# Reading an antibody interface on an iron-only hydrogenase system regulator

The target is a bacterial iron-only hydrogenase system regulator, or possibly one domain of it.

Target sequence: MDSRVSVISIIIKDEEAAGTVNELLHEFRQYIVGRMGIPYRERKVSIISVVLDAPGDVTSSLSGKLGMIDGVSAKTLTAKM

The binder is an antibody Fv, with its VH and VL chains each numbered sequentially rather than by an antibody scheme.

Starting design: VH: QVQLQESGPGLVKPSETLSLTCSVSGGSVSDFSRTWIRQPPGKGLEWVGYIISSGSTNYNPSLKSRITISVAPSKNHFSLELTSMTAADTAVYYCARLSLKYGRFVSYWGQGTLVTVSS VL: DIVMTQSPVSLPVTPGEPASISCNSSQSLVLSGGLTYLDWYLQKPGQSPKLMIYLASKRYFGVPDRFSGSGSGTDFTLKISRVEAEDVGVYYCMQLDQAPLTFGPGTRVDIK

The predicted pose of the binder on its target:
Amino acid sequence: MDSRVSVISIIIKDEEAAGTVNELLHEFRQYIVGRMGIPYRERKVSIISVVLDAPGDVTSSLSGKLGMIDGVSAKTLTAKM
Amino acid sequence: QVQLQESGPGLVKPSETLSLTCSVSGGSVSDFSRTWIRQPPGKGLEWVGYIISSGSTNYNPSLKSRITISVAPSKNHFSLELTSMTAADTAVYYCARLSLKYGRFVSYWGQGTLVTVSS
Amino acid sequence: DIVMTQSPVSLPVTPGEPASISCNSSQSLVLSGGLTYLDWYLQKPGQSPKLMIYLASKRYFGVPDRFSGSGSGTDFTLKISRVEAEDVGVYYCMQLDQAPLTFGPGTRVDIK
Repeated sequence: MDSRVSVISIIIKDEEAAGTVNELLHEFRQYIVGRMGIPYRERKVSIISVVLDAPGDVTSSLSGKLGMIDGVSAKTLTAKM
Repeated sequence: QVQLQESGPGLVKPSETLSLTCSVSGGSVSDFSRTWIRQPPGKGLEWVGYIISSGSTNYNPSLKSRITISVAPSKNHFSLELTSMTAADTAVYYCARLSLKYGRFVSYWGQGTLVTVSS
Repeated sequence: DIVMTQSPVSLPVTPGEPASISCNSSQSLVLSGGLTYLDWYLQKPGQSPKLMIYLASKRYFGVPDRFSGSGSGTDFTLKISRVEAEDVGVYYCMQLDQAPLTFGPGTRVDIK
């Protein structure tokens, strides 16, 4: 399977979901090129951007699993390379 | 607890569009993923698709061009539209919350509604 | 797509005896590298499916401890240590590792 570079933008609206998001990202750590996290207390959200280099089915699996977490929004942008 | 209830027509003519609504009570429709699953009479379960909290959708490829799943937050509903119905689409349709909360799965299903396509 | 299979198709049981149901996936469900996203559902006659086991081995709340799940990769098992009359129905495995989400064809458990 050909790997592609993707960015997943994650907004955590429920503070109690942060642990679940981090566990999920840890499961996929071998594909993560980099990540940035901002706890934005003024709006009571946490924002995570994750860069992946992974086959499409792996990226889709992570995106779908993130989307199944209550209180979490995630969107994926895949680079055309 | 969150409760889900399907509603819509029990009979659909061939080539017409099925429209089903899932009414949510005991919680906000916007707080969890929203899934449709169907079961032809006497047969197994088939995932139709879902719409996640961000608004992104994922549809069963075998039905993909015919499916629209949407949310009406003002009415606390989510919906399924399935175009170009045929006899093969006769099934019990379930709406469901299949989501992860505090590291545990949450699985709530509606009672199901039978949709028959008259041939 | 990940194809799920189950065996047996039908499992007649005697109350008090153990029962075992197998589920197999066409691809490893550990592609994600950690947790095994496999559920077991029970659909009793005339009812919607109810979650019994999630993440291959964790019991859903309210599920009796006579139910257990095991397995990883492609081979999974649901066991009932002592079957009771209320356990009758069709058991489905379902993978949630990647879309499309897919179910096994079901195993009917009935009392002899």

Residues labelled VH or VL belong to the binder, and all others belong to the target. Every structure and every change in binding described here is a computed prediction, with no measurement behind it.

The site includes a helical face, which carries E16, T20, E27, F28 and the stretch from D57 to M68. Beside it, a loop from I69 to G71 leads into a strand running from V72 to K75. At the start, CDR-H2 of VH lies against G67 and the strand. CDR-H3 holds the loop, with VH R97 and VH S99 both bonding to D70, and also reaches E16 and T20. VL covers the helical surface around F28, V58, S61, K65 and M68.

Each step makes one or two swaps in the working design, the best one so far, and is compared with it.

## 1. VH position 33

VH S33->N is predicted to weaken binding. The serine, in CDR-H1, only grazes G67, and with asparagine the model cannot place the antibody reliably. A larger side chain may fit poorly this close to the target backbone, though there are no new contacts to confirm that. The serine stays.

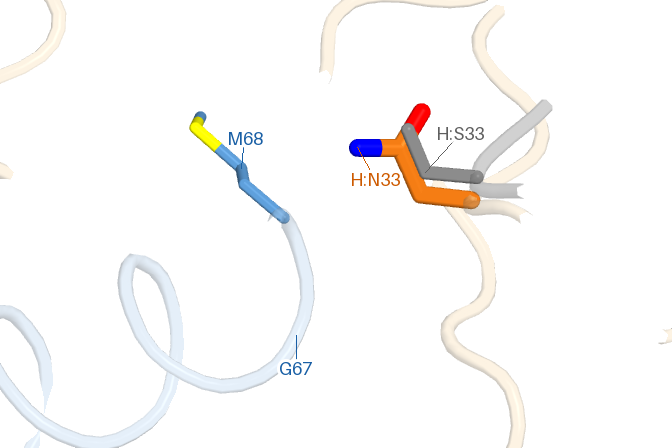
VH S33->N near G67 and M68, with the old side chain in gray, the new one in orange and target residues in blue. In every panel, a dashed line is a polar contact in that particular model; the text follows the consensus of the predictions, so the two can differ.

## 2. VL position 37

With VL Y37->E, the design is far less likely to bind, by the model. The CDR-L1 tyrosine rests against K65, and an aromatic ring is a good partner for the long hydrocarbon stem of lysine. Glutamate could in principle pair with the lysine's charge, but no dependable pose emerges. Losing the ring is a plausible cause, and the nearby E27 may also repel an acid. The swap is dropped.

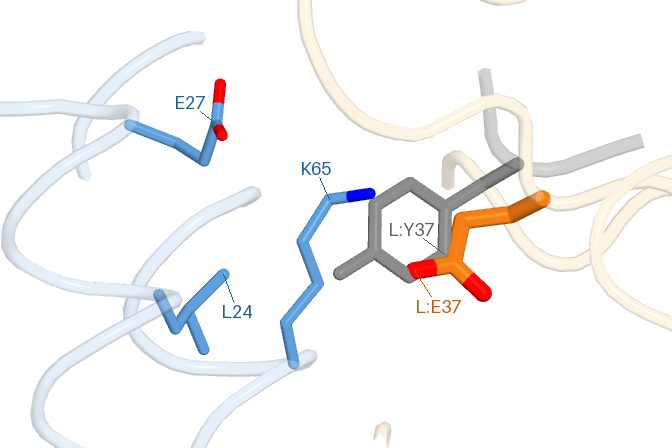
VL Y37->E beside L24, E27 and K65.

## 3. VH position 103 and VL position 97

Together, VH G103->Q and VL D97->G are predicted to impair binding severely. VH G103, in CDR-H3, hydrogen bonds to T20 through its backbone. VL D97, in CDR-L3, makes a backbone hydrogen bond to S61 and a salt bridge with K65. The variant's placement is uncertain. Glutamine might crowd the approach to T20 and glycine cannot keep the salt bridge, so either could be responsible. Neither is kept.

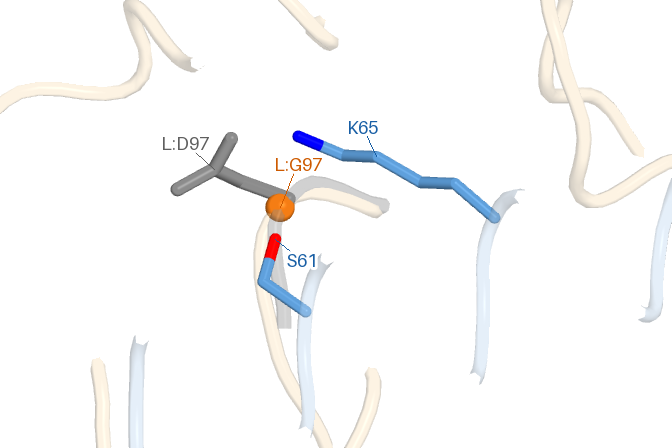
VL D97->G with S61 and K65, the variant laid over the earlier design's pose.

## 4. VH positions 56 and 98

The pair VH S56->G and VH L98->W is predicted to weaken binding greatly. Both original residues are marginal contacts: VH S56 in CDR-H2 brushes A74 and K75, and VH L98 in CDR-H3 brushes M68. The model finds no convincing arrangement for the variant. Glycine may loosen one loop, or tryptophan may overfill the space by the other, but the old contacts do not explain a loss this large. The working design is unchanged.

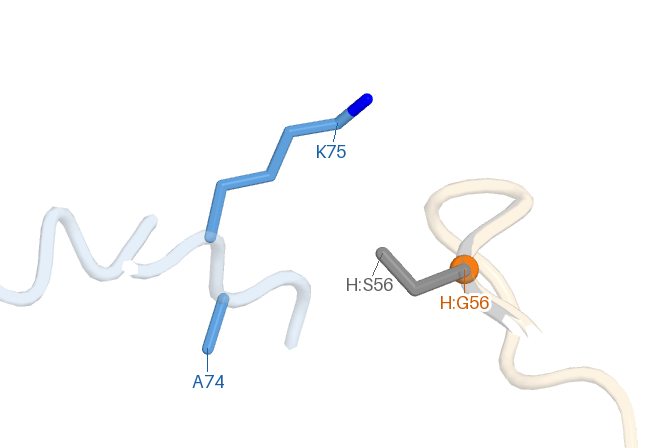
VH S56->G near A74 and K75, with the variant superimposed on the earlier design's pose.

## 5. VL positions 37 and 96

Combining VL Y37->T with VL L96->Y makes binding much less likely, by the model. This removes the ring that lies against K65 and replaces the CDR-L3 leucine that sits on M68, a natural hydrophobic match. No reliable complex results. Threonine may be too short, or the new tyrosine too bulky, and the two effects cannot be separated. Both swaps are discarded.

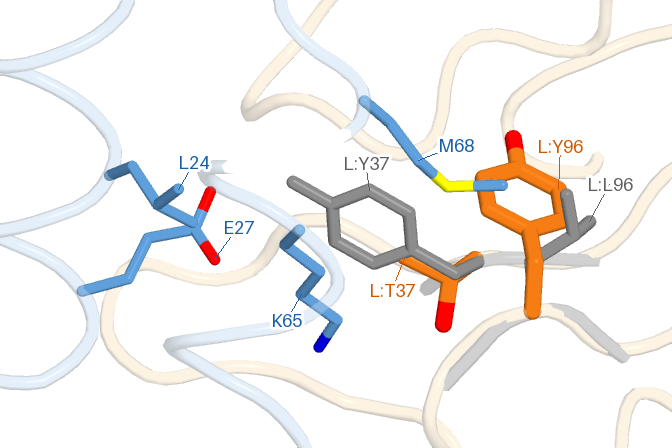
VL Y37->T and VL L96->Y among L24, E27, K65 and M68, with the variant laid over the earlier design's pose.

## 6. VH position 56 and VL position 97

VH S56->D with VL D97->G is predicted to impair binding sharply. An aspartate at the lightly engaged VH position 56 could conceivably attract K75, while the glycine again gives up the salt bridge to K65. The pose cannot be trusted enough to check either point. The shared swap in steps 3 and 6 casts suspicion on losing VL D97, but it is never tested alone. The pair is set aside.

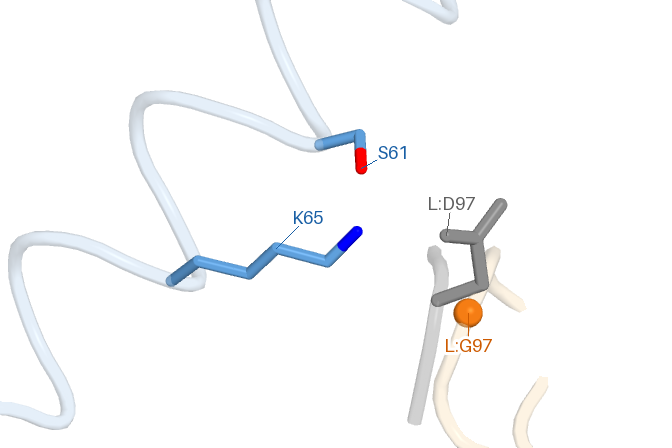
VL D97->G next to S61 and K65.

## 7. VL position 37

On its own, VL Y37->D is predicted to weaken binding by a wide margin. The tyrosine's contact with K65 gives way to a complex the model cannot settle. Aspartate, glutamate and, in a pair, threonine all lack the broad aromatic face, which suggests that covering this lysine matters more here than offering it an opposite charge. The tyrosine remains.

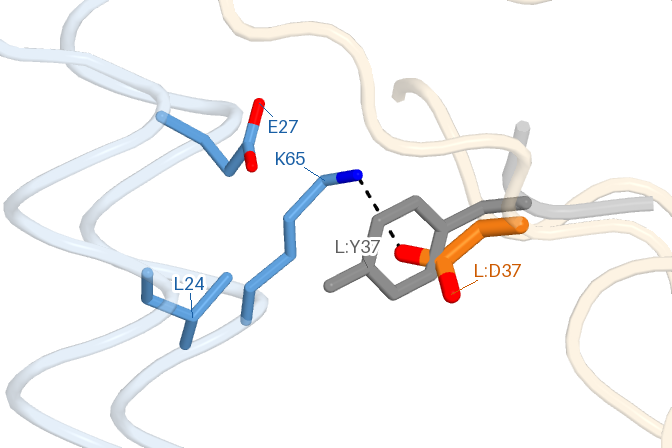
VL Y37->D alongside L24, E27 and K65.

## 8. VH position 54

VH S54->I leaves predicted binding about the same. The CDR-H2 serine touches S73 and K75 and hydrogen bonds to the backbone of A74. Isoleucine has no hydroxyl and keeps only the S73 contact. Elsewhere, VH Y102 now meets G19, VL L31 meets D57 and VL Y37 meets E27, which may offset the loss. With no clear gain, the swap is not adopted.

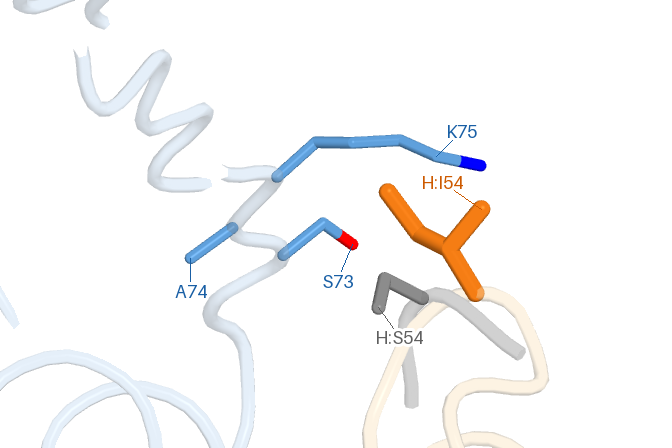
VH S54->I against S73, A74 and K75.

## 9. VH positions 53 and 103

A design carrying VH S53->Q and VH G103->T is much less likely to bind, by the model. Originally, VH S53 hydrogen bonds to the backbone of V72, and VH G103 bonds to T20. The variant has no well-defined position on the target. As in step 3, giving VH position 103 a side chain accompanies a large loss, so space there may be tight, although the glutamine could equally be the cause. Neither swap goes forward.

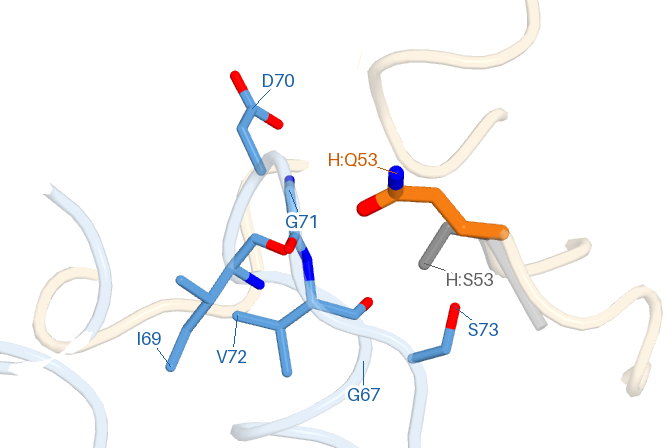
VH S53->Q near G67 and the stretch from I69 to S73, with the variant superimposed on the earlier design's pose.

## 10. VH position 52

VH I52->L is predicted to strengthen binding greatly. Both side chains lie against G67, where the absence of a target side chain exposes the helix backbone. The contacts do not explain the gain, and VH S53 even loses its hydrogen bond to V72. Leucine branches one carbon farther from the backbone than isoleucine, so it may sit more comfortably on this flat spot. This variant becomes the working design.

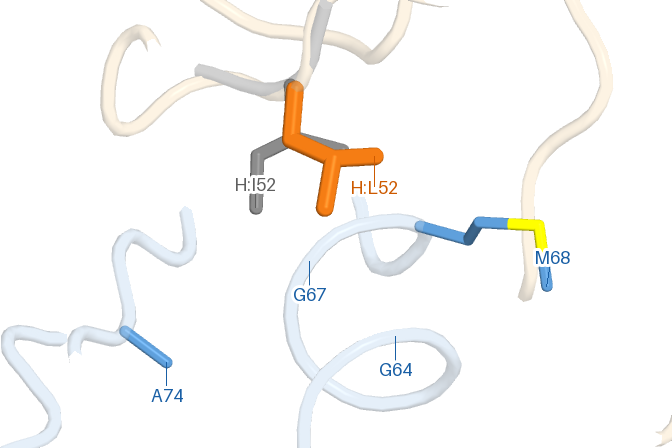
VH I52->L with G64, G67, M68 and A74.

## 11. VH position 53

The swap VH S53->I is predicted to improve binding. In the working design, the serine only skims G67, V72 and S73. Isoleucine nestles against G71, V72 and S73, and VH Y50 gains a contact with M68. The likely benefit is that an underused polar group gives way to a nonpolar one large enough to cover the junction of loop and strand. VH I53 is carried forward with VH L52.

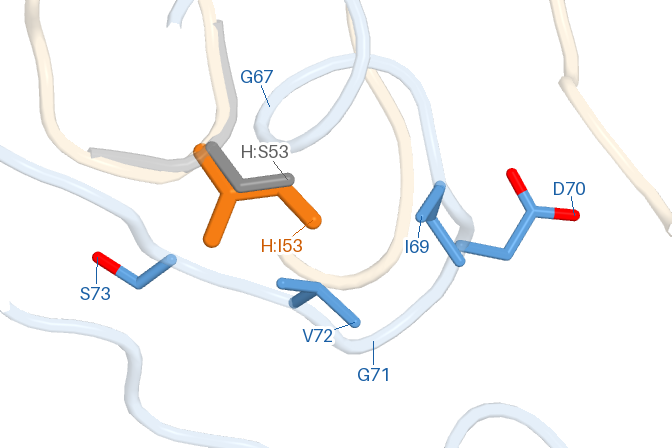
VH S53->I beside G67 and the residues from I69 to S73.

## 12. VH positions 31 and 54

Making VH D31->E and VH S54->L together is predicted to impair binding heavily. VH D31, in CDR-H1, shares a backbone-to-backbone hydrogen bond with G71, whereas glutamate makes only glancing contact with D70 and G71. The leucine touches S73, A74 and K75 but lacks the serine's hydrogen bond to A74.

VH I53 also loses its hold on G71, V72 and S73. Backbone bonds gained from VH L100 to D70 and from VH G103 to T20 apparently do not compensate. VH seems to have shifted along this edge, through either swap or both, and both are rejected.

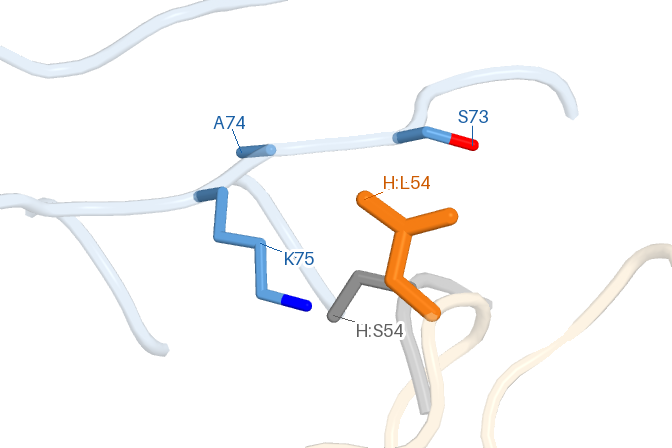
VH S54->L along S73, A74 and K75.

## 13. VH positions 50 and 53

VH Y50->W plus VH I53->M produces no appreciable change in predicted binding. In CDR-H2, tryptophan lies against M68 just as tyrosine does. Methionine keeps the contacts with G71 and V72 while trading S73 for D70. Each swap preserves the general character of its position, so both sites may have some latitude, though opposing effects could also cancel. The working design keeps VH Y50 and VH I53.

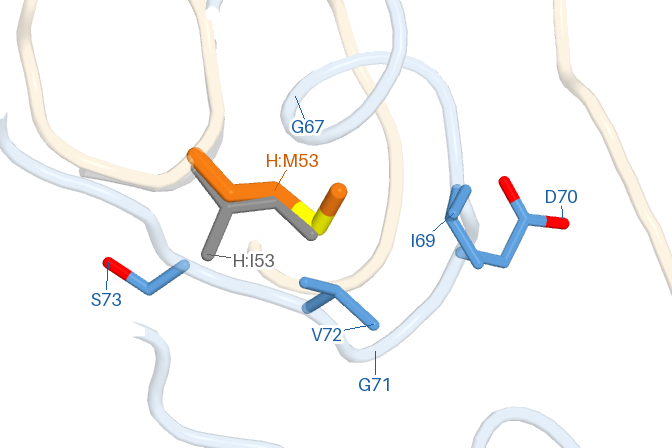
VH I53->M near G67 and the segment from I69 to S73.

## 14. VH position 54

After VH S54->N, binding is far less likely, by the model. The serine hydrogen bonds to the A74 backbone and touches K75. Asparagine can also form hydrogen bonds, yet it yields no credible pose. Neither greater size nor a lost bond is a complete explanation, since isoleucine is tolerated in step 8, albeit in the starting design. The precise shape and the neighbouring residues may both matter. The serine is retained.

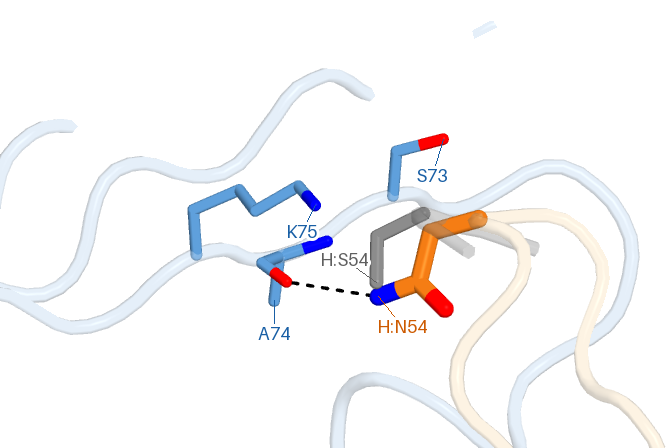
VH S54->N by S73, A74 and K75.

## 15. VH positions 52 and 102

Jointly, VH L52->Q and VH Y102->R are predicted to strengthen binding. Glutamine keeps the contact with G67 and adds a hydrogen bond to the backbone of G64, which leucine's side chain cannot make. In CDR-H3, the tyrosine lies across G19, T20 and E23. Arginine gives up that packing, keeps the backbone bond to T20 and forms a salt bridge with E16.

Backbone bonds also form from VH L100 to D70 and from VH G103 to T20, while VH Y50 leaves M68 and VH L100 leaves K65. The new polar pairings plausibly outweigh the lost packing, but neither swap can be credited alone. Both enter the working design.

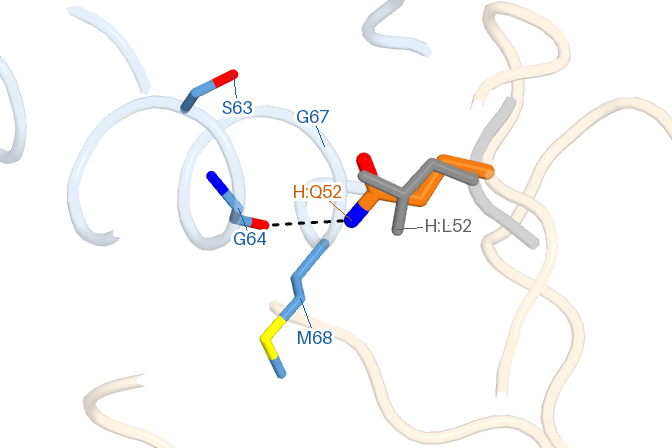
VH L52->Q with S63, G64, G67 and M68.

## The resulting design

The best design overall is the one from step 15, which differs from the start by VH I52->Q, VH S53->I and VH Y102->R. It is predicted to bind far more strongly than the starting design, and its interface is modelled with confidence.

Final design: VH: QVQLQESGPGLVKPSETLSLTCSVSGGSVSDFSRTWIRQPPGKGLEWVGYIQISGSTNYNPSLKSRITISVAPSKNHFSLELTSMTAADTAVYYCARLSLKRGRFVSYWGQGTLVTVSS VL: DIVMTQSPVSLPVTPGEPASISCNSSQSLVLSGGLTYLDWYLQKPGQSPKLMIYLASKRYFGVPDRFSGSGSGTDFTLKISRVEAEDVGVYYCMQLDQAPLTFGPGTRVDIK

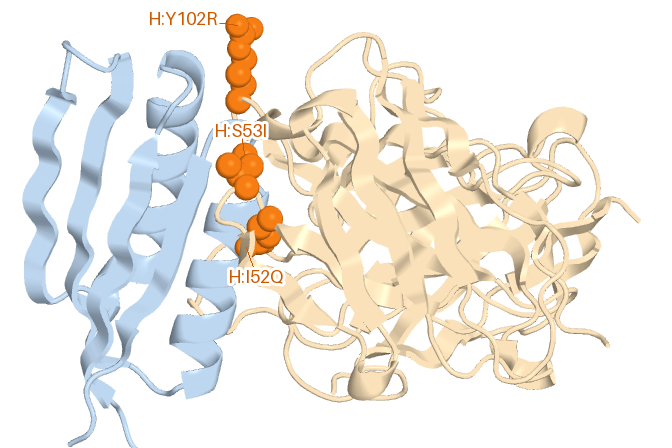
The whole final complex, with the target in pale blue, the binder in pale orange and side chains that differ from the start as orange spheres.

## What this target wants from a binder

The predictions favor a close fit between CDR-H2 and the surface from G64 to K75. At VH position 52, leucine is preferred to isoleucine over G67, and glutamine reaches the G64 backbone in the best design, where it accompanies an arginine at VH position 102 that pairs with E16. VH position 53 suits a nonpolar side chain such as isoleucine, and serine is the safest choice at VH position 54.

The favored design also holds the target loop through VH R97 and VH S99 at D70, and through the backbones of VH L100 and VH D31. M68 is covered by the hydrophobic VL L96 and VH F105. K65 has both an acidic partner, VL D97, and an aromatic one, VL Y37, which also hydrogen bonds to E27. VL L31, VL S32 and VL L35 complete the helical edge.

The clearest things to avoid, according to the predictions, are acids at VL position 37 and asparagine at VH positions 33 or 54. Removing the charge of VL D97 or adding a side chain at VH G103 also looks risky, although that evidence comes only from paired swaps.